# Fitting a nanobody to a NifU-type protein

The site on this target, a NIF system FeS cluster assembly NifU N-terminal domain-containing protein, mixes aromatic and aliphatic side chains with charged ones across helices and loops. A binder has to cover the oily patches without crowding them or cutting the charges off from water and polar partners.

Target sequence: MDSEPDRKGPVLFYTKAVIDHFMNPRNTGELAEQDTDGFGMAGDPECGDQLKLWIKVHGGRIEKISFKSFGCPGAIATSSMLTALATGKTTEEARSITDDDVIEALGGIPENKKHCSLLGVRALQSAINDREARIREG

Starting nanobody: QVQLVESGGGLVQPGGRLRLSCAASGFTDDIDVMQWYRQSPGTERELVAAIFPKFGVTDYGDSVKGRFTISRDNAKTTVYLEMNSLKPEDTATYYCSAFARLEEYWGRGTQVTVSS

Co-folded model of the target and the binder:
Amino acid sequence: MDSEPDRKGPVLFYTKAVIDHFMNPRNTGELAEQDTDGFGMAGDPECGDQLKLWIKVHGGRIEKISFKSFGCPGAIATSSMLTALATGKTTEEARSITDDDVIEALGGIPENKKHCSLLGVRALQSAINDREARIREG
Amino acid sequence: QVQLVESGGGLVQPGGRLRLSCAASGFTDDIDVMQWYRQSPGTERELVAAIFPKFGVTDYGDSVKGRFTISRDNAKTTVYLEMNSLKPEDTATYYCSAFARLEEYWGRGTQVTVSS
Repeated sequence: MDSEPDRKGPVLFYTKAVIDHFMNPRNTGELAEQDTDGFGMAGDPECGDQLKLWIKVHGGRIEKISFKSFGCPGAIATSSMLTALATGKTTEEARSITDDDVIEALGGIPENKKHCSLLGVRALQSAINDREARIREG
Repeated sequence: QVQLVESGGGLVQPGGRLRLSCAASGFTDDIDVMQWYRQSPGTERELVAAIFPKFGVTDYGDSVKGRFTISRDNAKTTVYLEMNSLKPEDTATYYCSAFARLEEYWGRGTQVTVSS
């Protein structure tokens, strides 16, 4: 009996926000070396995914943030969302962004894709650490 | 009107193969992603495979990677799931899903049973 068909499926494995951020990623590409105040990397040896991330900082705030990812749709979408969340933040505020913050902003990601997808926070922290090291050495 | 119709399910022996089809009709916009997911009684639904046609990108759940292949026909109206080396653990209802302009669409599912 189709008196009450469930035309809407359950909660999707990839949400509308994940699909949007994969299809239209924010802040992609490399920054030129002269515009890069910090550089970070993260990878997952099991998936082979790799994330590179660049920041430019002005007045203690992330003025520009950019990434380049060689990974699954989830990795690209989470990196895109992370960069959107981090733009305009102080480096201290940006360091406090968690994997859960990114997941919540995207409305969730499939559990079996979380390990391969969630490289952005580590890459951003790496970029901030790189900037601090450059300041001390320079 | 937009419809997704799955077909190709059935009973197959372990080590066998099946090909599922998802026929898409009524779409006026480009499809952003088409997905297969599956669910067994008493379990949560899981991602099986996804295809993002604009980029030619595919993605797979870990448990099916290397055994299953998602593809699309030249007319871009049908998506396939080639299922090889089937195991009893692959027994489930398989659902097709699509997004177009960030609107989601779902099929009603097709049953796959892998049993001696």

Residues are numbered sequentially along each chain, not by an antibody scheme. All structures and outcomes here are computed, not measured. Each variant is compared with the parent sequence, the best design up to that point, and every change is in the binder.

## Variant 1

Say whether D59E with E104D should hurt or help binding.

Prediction: It hurts. In CDR2, the binder's Asp59 hydrogen-bonds to target Tyr14, touches Pro73 and forms a salt bridge with Lys113, while its Glu104 in CDR3 has no steady partner. Both changes keep the charge and alter only reach, yet the variant cannot be placed reliably, so its new contacts are unknown.

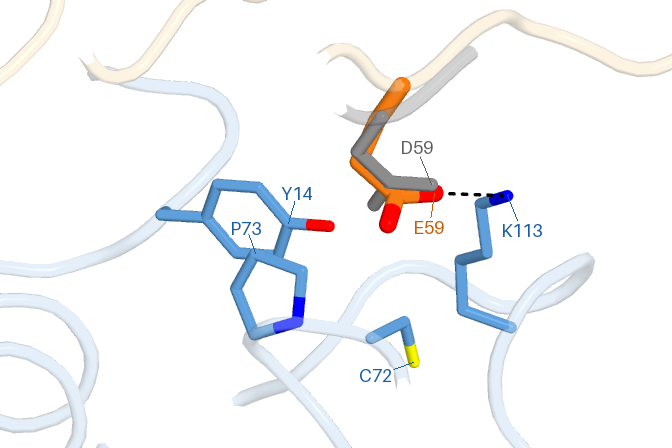
D59E near target Tyr14, Pro73 and Lys113, with the old side chain gray, the new one orange and target residues blue. Here and below, any dashes link polar atoms that lie close in one sampled model; some don't hold up in repeat predictions, and the text doesn't count them.

## Variant 2

Would D32Y, F52Y and L102N hurt how this binder sticks?

Prediction: Yes, they should. In the parent, Asp32 meets target Met23, Phe52 meets target Phe22 and Pro73, and Leu102 meets target Lys16, Ile19 and Asp20. No dependable arrangement emerges, perhaps because the new hydroxyl and amide face largely nonpolar surface.

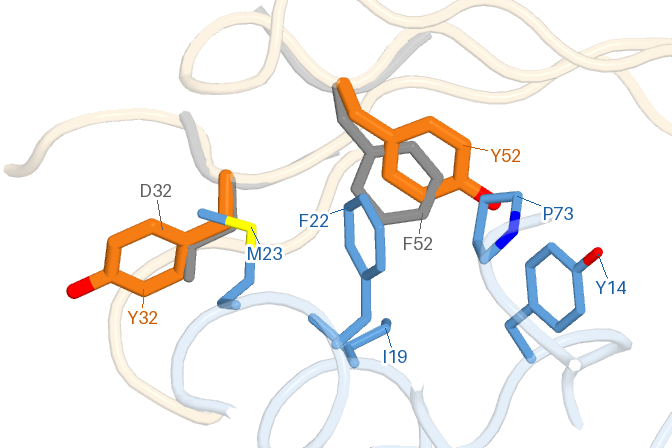
F52Y and D32Y, overlaid on the parent's pose, near target Phe22, Met23 and Pro73.

## Variant 3

Describe the effect of F52W and F99V on predicted affinity.

Prediction: It falls. The binder's ring against target Phe22 and Pro73 grows, while its side chain against target Lys16 and Ile19 shrinks. The docking becomes uncertain, and either change could be responsible.

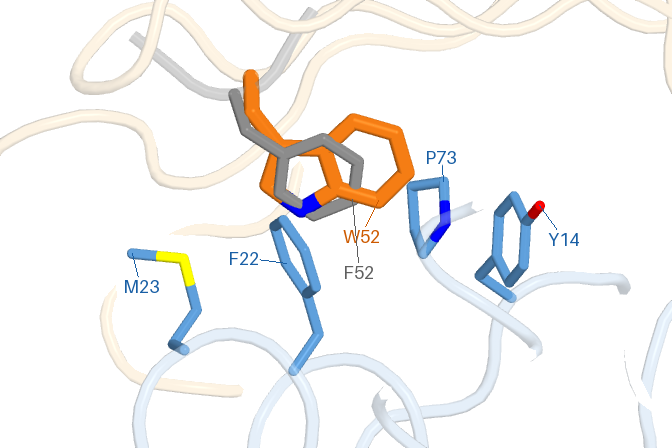
F52W near target Tyr14, Phe22, Met23 and Pro73.

## Variant 4

Should F52L with F99W hurt or help?

Prediction: It hurts. The size changes are now reversed: less bulk against target Phe22 and Pro73, more against Lys16 and Ile19. The complex is again poorly defined, suggesting that hydrophobicity alone is not enough.

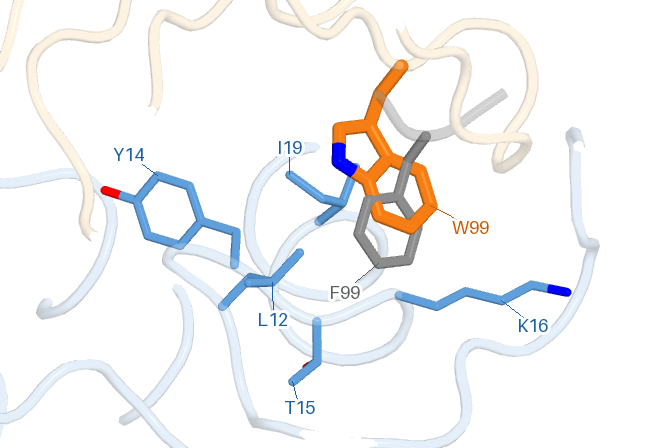
F99W near target Leu12, Lys16 and Ile19.

## Variant 5

Would D59E and F99V weaken the binder's hold?

Prediction: Yes, a weaker hold is expected. The acid paired with target Lys113 lengthens, and the ring against target Ile19 disappears. With no trustworthy placement, the contacts cannot explain the loss.

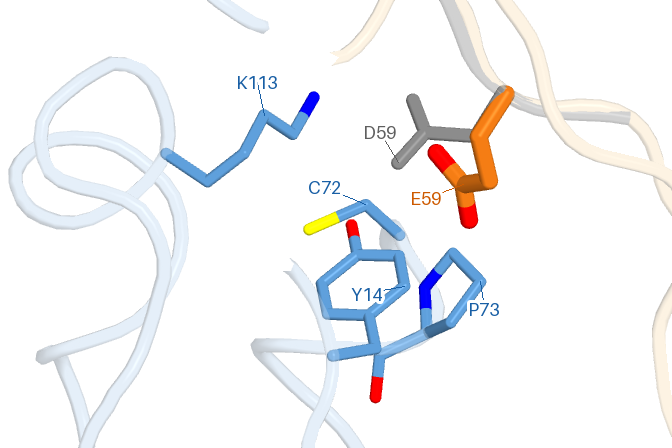
D59E, overlaid on the parent's pose, near target Tyr14, Pro73 and Lys113.

## Variant 6

What happens to predicted affinity with V57E and D59P?

Prediction: It falls. Glutamate puts a charge where the binder's Val57 touches target Phe22 and Pro73, and proline cannot reproduce the polar links to target Tyr14 and Lys113. Either could explain why the binder finds no clear position.

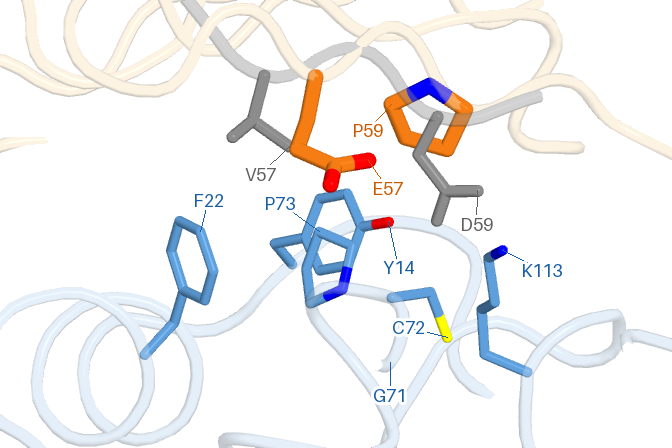
D59P and V57E near target Tyr14, Phe22, Pro73 and Lys113.

## Variant 7

Say whether Q35T with F52I should hurt or help.

Prediction: It hurts. The binder's Gln35 only grazes target Tyr14, whereas its Phe52 rests against target Phe22 and Pro73. Losing that flat ring is the likelier reason for the uncertain docking, though it is not tested alone.

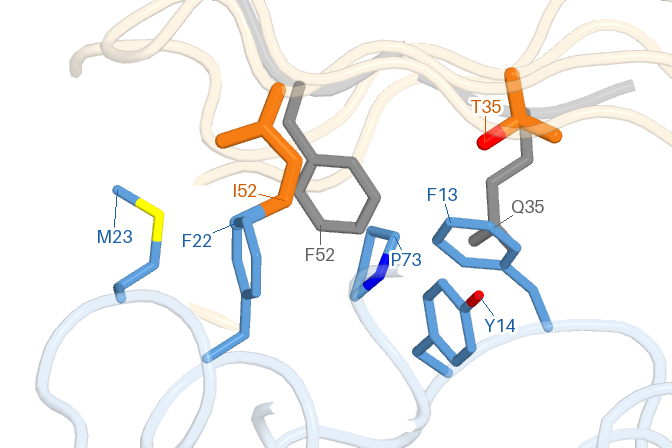
F52I and Q35T near target Tyr14, Phe22 and Pro73.

## Variant 8

Would D32I and D59F hurt binding?

Prediction: Yes, they are expected to. Isoleucine might suit target Met23, but phenylalanine has no carboxylate to offer target Tyr14 or Lys113. No reliable complex results.

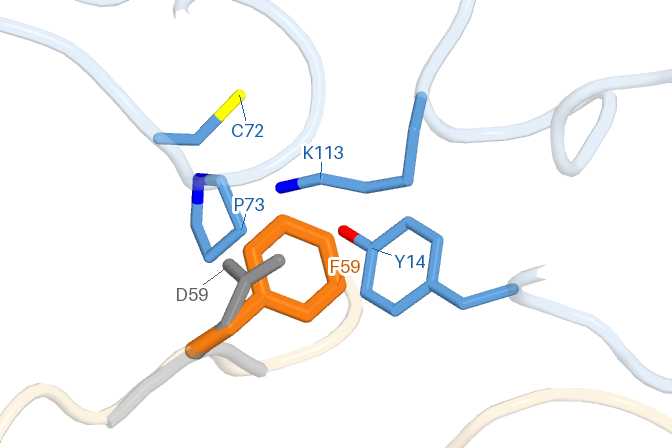
D59F, overlaid on the parent's pose, near target Tyr14, Pro73 and Lys113.

## Variant 9

Describe the effect of A50L and F99V on predicted affinity.

Prediction: It rises sharply. The binder's Ala50 has no steady contact, but Leu50 reaches target Tyr14. Val99 keeps target Ile19 and trades Lys16 for Leu12. The binder shifts, bringing its Phe52 against target Ile19 and drawing its Tyr37 away from target Phe13.

F99V also appears in variants 3 and 5, which lose ground, so its company seems to matter. Adding bulk at 50 while trimming 99 may let the surfaces settle together. Both changes enter the parent sequence.

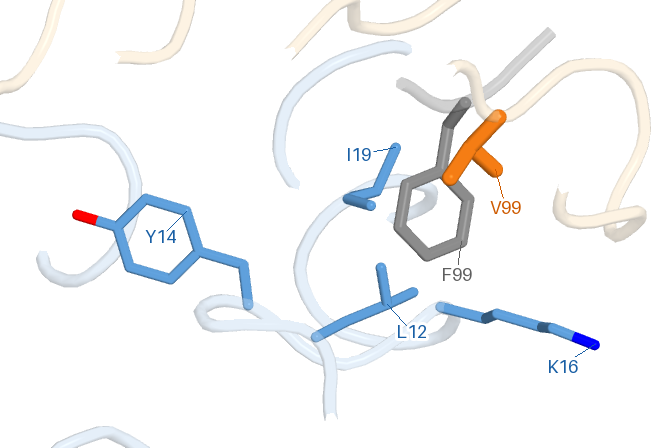
F99V near target Leu12, Tyr14, Lys16 and Ile19.

## Variant 10

Should F55Y with D59Y hurt or help?

Prediction: It hurts badly. The binder's ring against target Phe22 and Met23 gains a hydroxyl, and the acid linking target Tyr14 and Lys113 is removed. The placement becomes doubtful, plausibly because tyrosine cannot form the salt bridge.

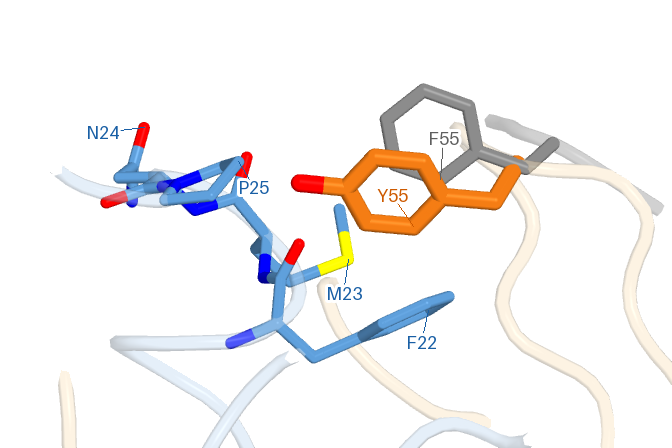
F55Y, overlaid on the parent's pose, near target Phe22 and Met23.

## Variant 11

Would F52E, V57N and V99G hurt how the binder sticks?

Prediction: Yes, severely. In the parent, these side chains together cover target Leu12, Ile19, Phe22, Met23 and Pro73. An acid, an amide and a glycine probably leave that oily surface poorly covered, and no convincing complex forms.

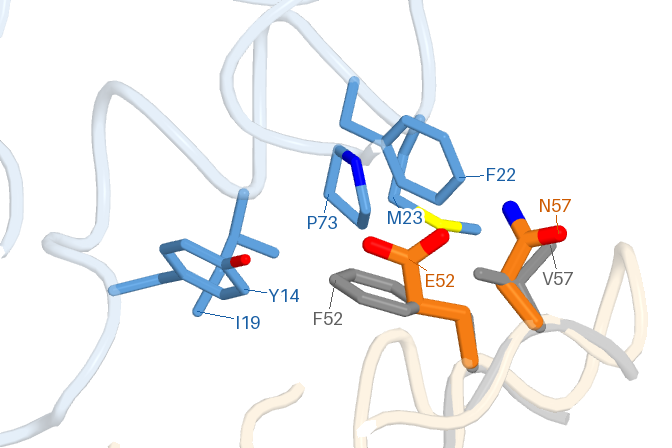
F52E and V57N, overlaid on the parent's pose, near target Ile19, Phe22, Met23 and Pro73.

## Variant 12

How does predicted affinity respond to F55L, D59Q and L102V?

Prediction: It falls steeply. Smaller side chains replace those touching target Phe22, Met23 and Lys16. Glutamine can hydrogen-bond but lacks the charge to pair with target Lys113, which may contribute to the ill-defined docking.

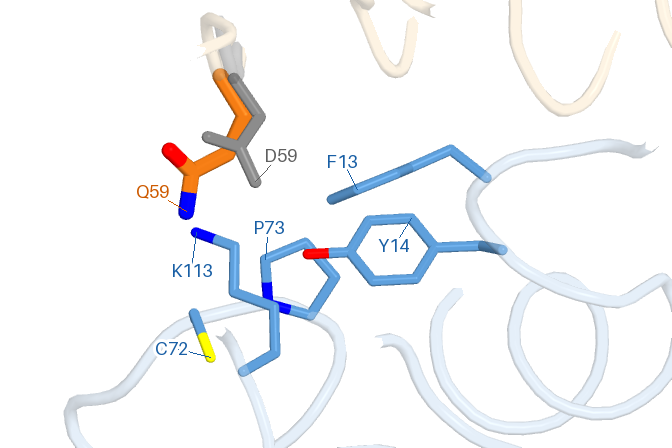
D59Q, overlaid on the parent's pose, near target Tyr14 and Lys113.

## Variant 13

Say whether V57S, V99W and E104D should hurt or help.

Prediction: They hurt greatly. Serine offers target Phe22 and Pro73 less nonpolar surface, and tryptophan may crowd target Leu12 and Ile19. The binder's acid at 104, now beside target Leu12 and Lys16, also shortens. The model cannot settle on an arrangement, so these explanations remain tentative.

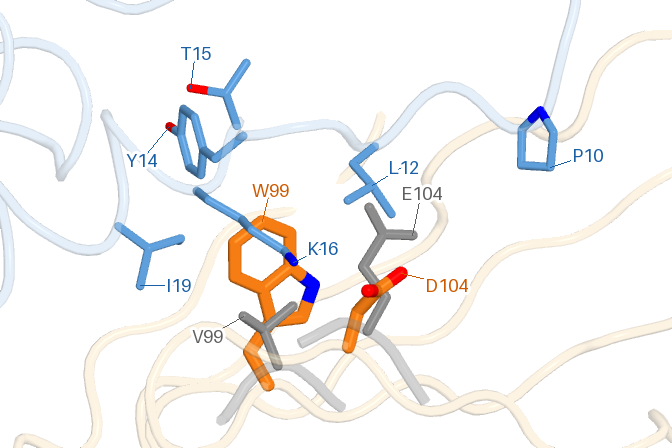
V99W and E104D near target Leu12, Lys16 and Ile19.

## Variant 14

Would V33I and F55K hurt binding?

Prediction: No, they should help. In CDR1, the binder's Ile33 keeps target Ile19 and brings an extra carbon. Its Lys55 retains target Phe22 and Met23, presumably through the hydrocarbon stem, with the charged tip free to reach water. The binder's Asp59 loses its hydrogen bond to target Tyr14, so the contacts do not readily explain the gain. Both changes are carried forward.

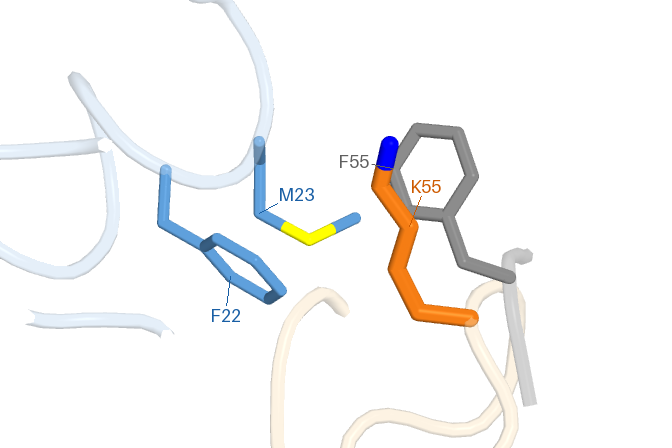
F55K near target Phe22 and Met23.

## Variant 15

Describe the effect of K55I and L102K on predicted affinity.

Prediction: It falls a long way. The binder's Lys102 keeps the backbone hydrogen bond to target Lys16 and adds a salt bridge with target Asp20, but its Ile55 touches only target Phe22, losing Met23. The lost contact may matter, as may repulsion from target Lys16. A new salt bridge does not guarantee a better design.

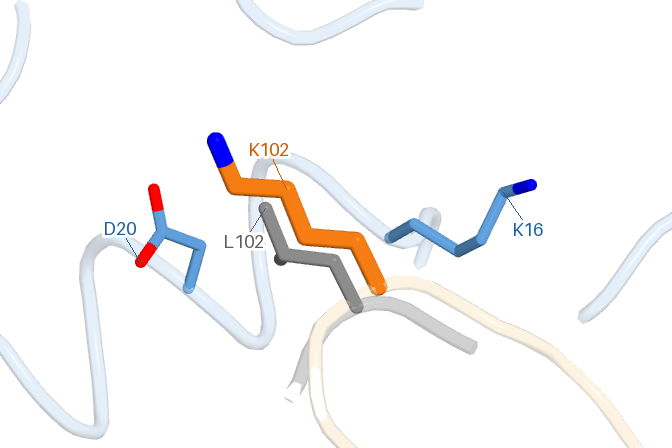
L102K near target Lys16 and Asp20.

## Variant 16

Should L50A with F52W hurt or help?

Prediction: It hurts badly. Alanine removes the bulk that reaches target Phe13 and Tyr14. Tryptophan enlarges a ring already surrounded by target Tyr14, Ile19, Phe22, Met23 and Pro73. A gap beside an overfilled spot could explain why no dependable placement emerges.

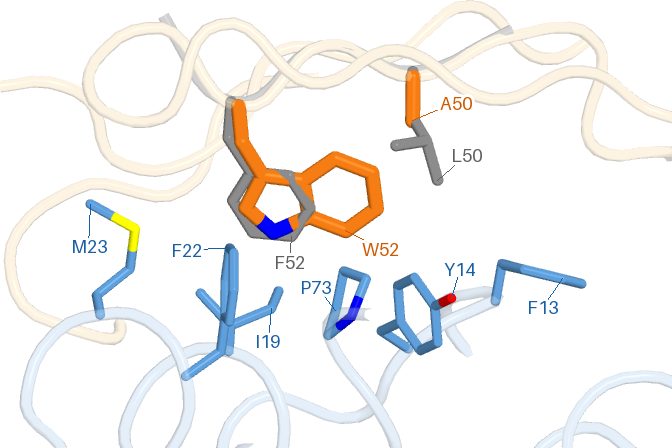
F52W and L50A, overlaid on the parent's pose, near target Phe13, Tyr14, Phe22 and Pro73.

## Variant 17

Would I33L, D59E and E104D weaken the binder's hold?

Prediction: No, they should strengthen it. The binder's Glu59 keeps the salt bridge with target Lys113, restores the hydrogen bond to Tyr14 and lies against Tyr14 and Pro73. Its Asp104 stays beside target Leu12 and gains a salt bridge with Lys16. Binder Leu33 still meets target Ile19, while binder Leu50 loses target Phe13.

The same acid swaps are unfavorable in variant 1, so the best reach probably depends on how the binder sits, though I33L may also contribute. All three changes join the parent sequence.

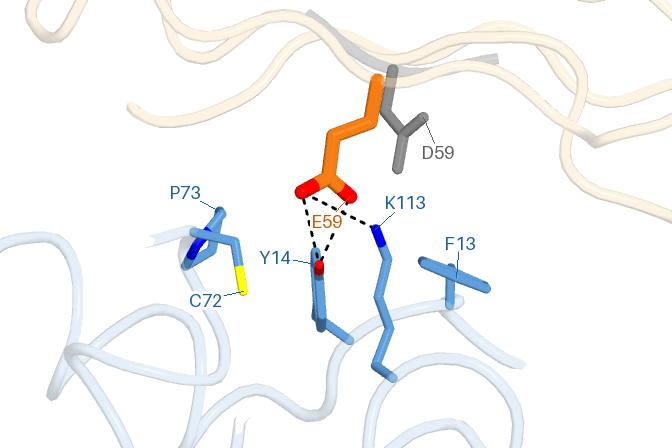
D59E near target Tyr14, Pro73 and Lys113.

## Variant 18

What happens to predicted affinity with L33I and L50A?

Prediction: It falls. The binder's Ile33 keeps target Ile19, which its Asp32 now touches too. However, Ala50 no longer reaches target Tyr14, and the binder's Glu59 slips off target Pro73. Uncovering Tyr14 is the likelier cost, although L50A is not tested alone.

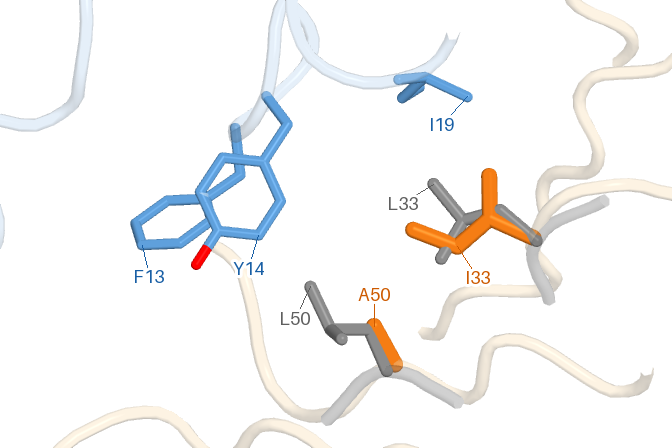
L33I and L50A near target Phe13, Tyr14 and Ile19.

## What the predictions favor

The best design is variant 17, which carries V33L, A50L, F55K, D59E, F99V and E104D. It is predicted to bind far better than the starting nanobody, with a confidently modelled interface.

Final sequence: QVQLVESGGGLVQPGGRLRLSCAASGFTDDIDLMQWYRQSPGTERELVALIFPKKGVTEYGDSVKGRFTISRDNAKTTVYLEMNSLKPEDTATYYCSAVARLEDYWGRGTQVTVSS

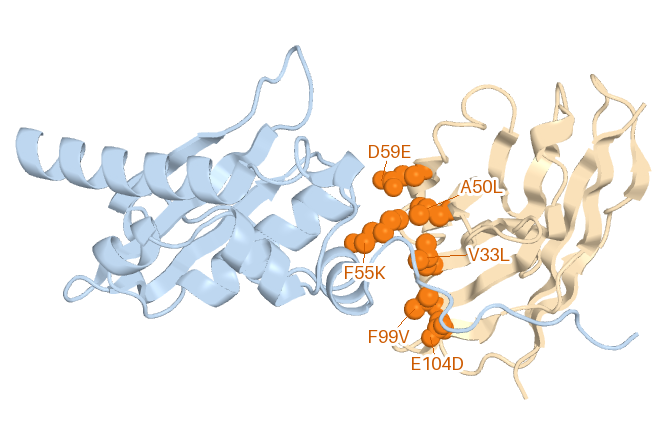
The final complex, with the target pale blue, the binder pale orange and side chains that differ from the start as orange spheres.

The predictions favor a fitted nonpolar center. Binder Phe52 covers target Tyr14, Phe22, Met23 and Pro73, supported by Val57 and Leu50. Modest aliphatic side chains at binder positions 33 and 99 suit target Ile19, and the long lysine at 55 spans target Phe22 and Met23.

Around that center, they favor acids at binder positions 59 and 104, facing target Lys113 and Lys16, and Leu102 with its backbone hydrogen-bonded to target Lys16. The framework contributes too: binder Tyr37 and Leu47 meet target Phe13, while binder Arg45 pairs with target Asp6 and joins binder Trp106 against target Pro10.

Since changes always come in groups, the cautions rest on recurring patterns. The predictions argue against replacing the binder's Phe52, removing the charge at 59, making 57 polar, putting tryptophan at 99 or trimming Leu50 back to alanine.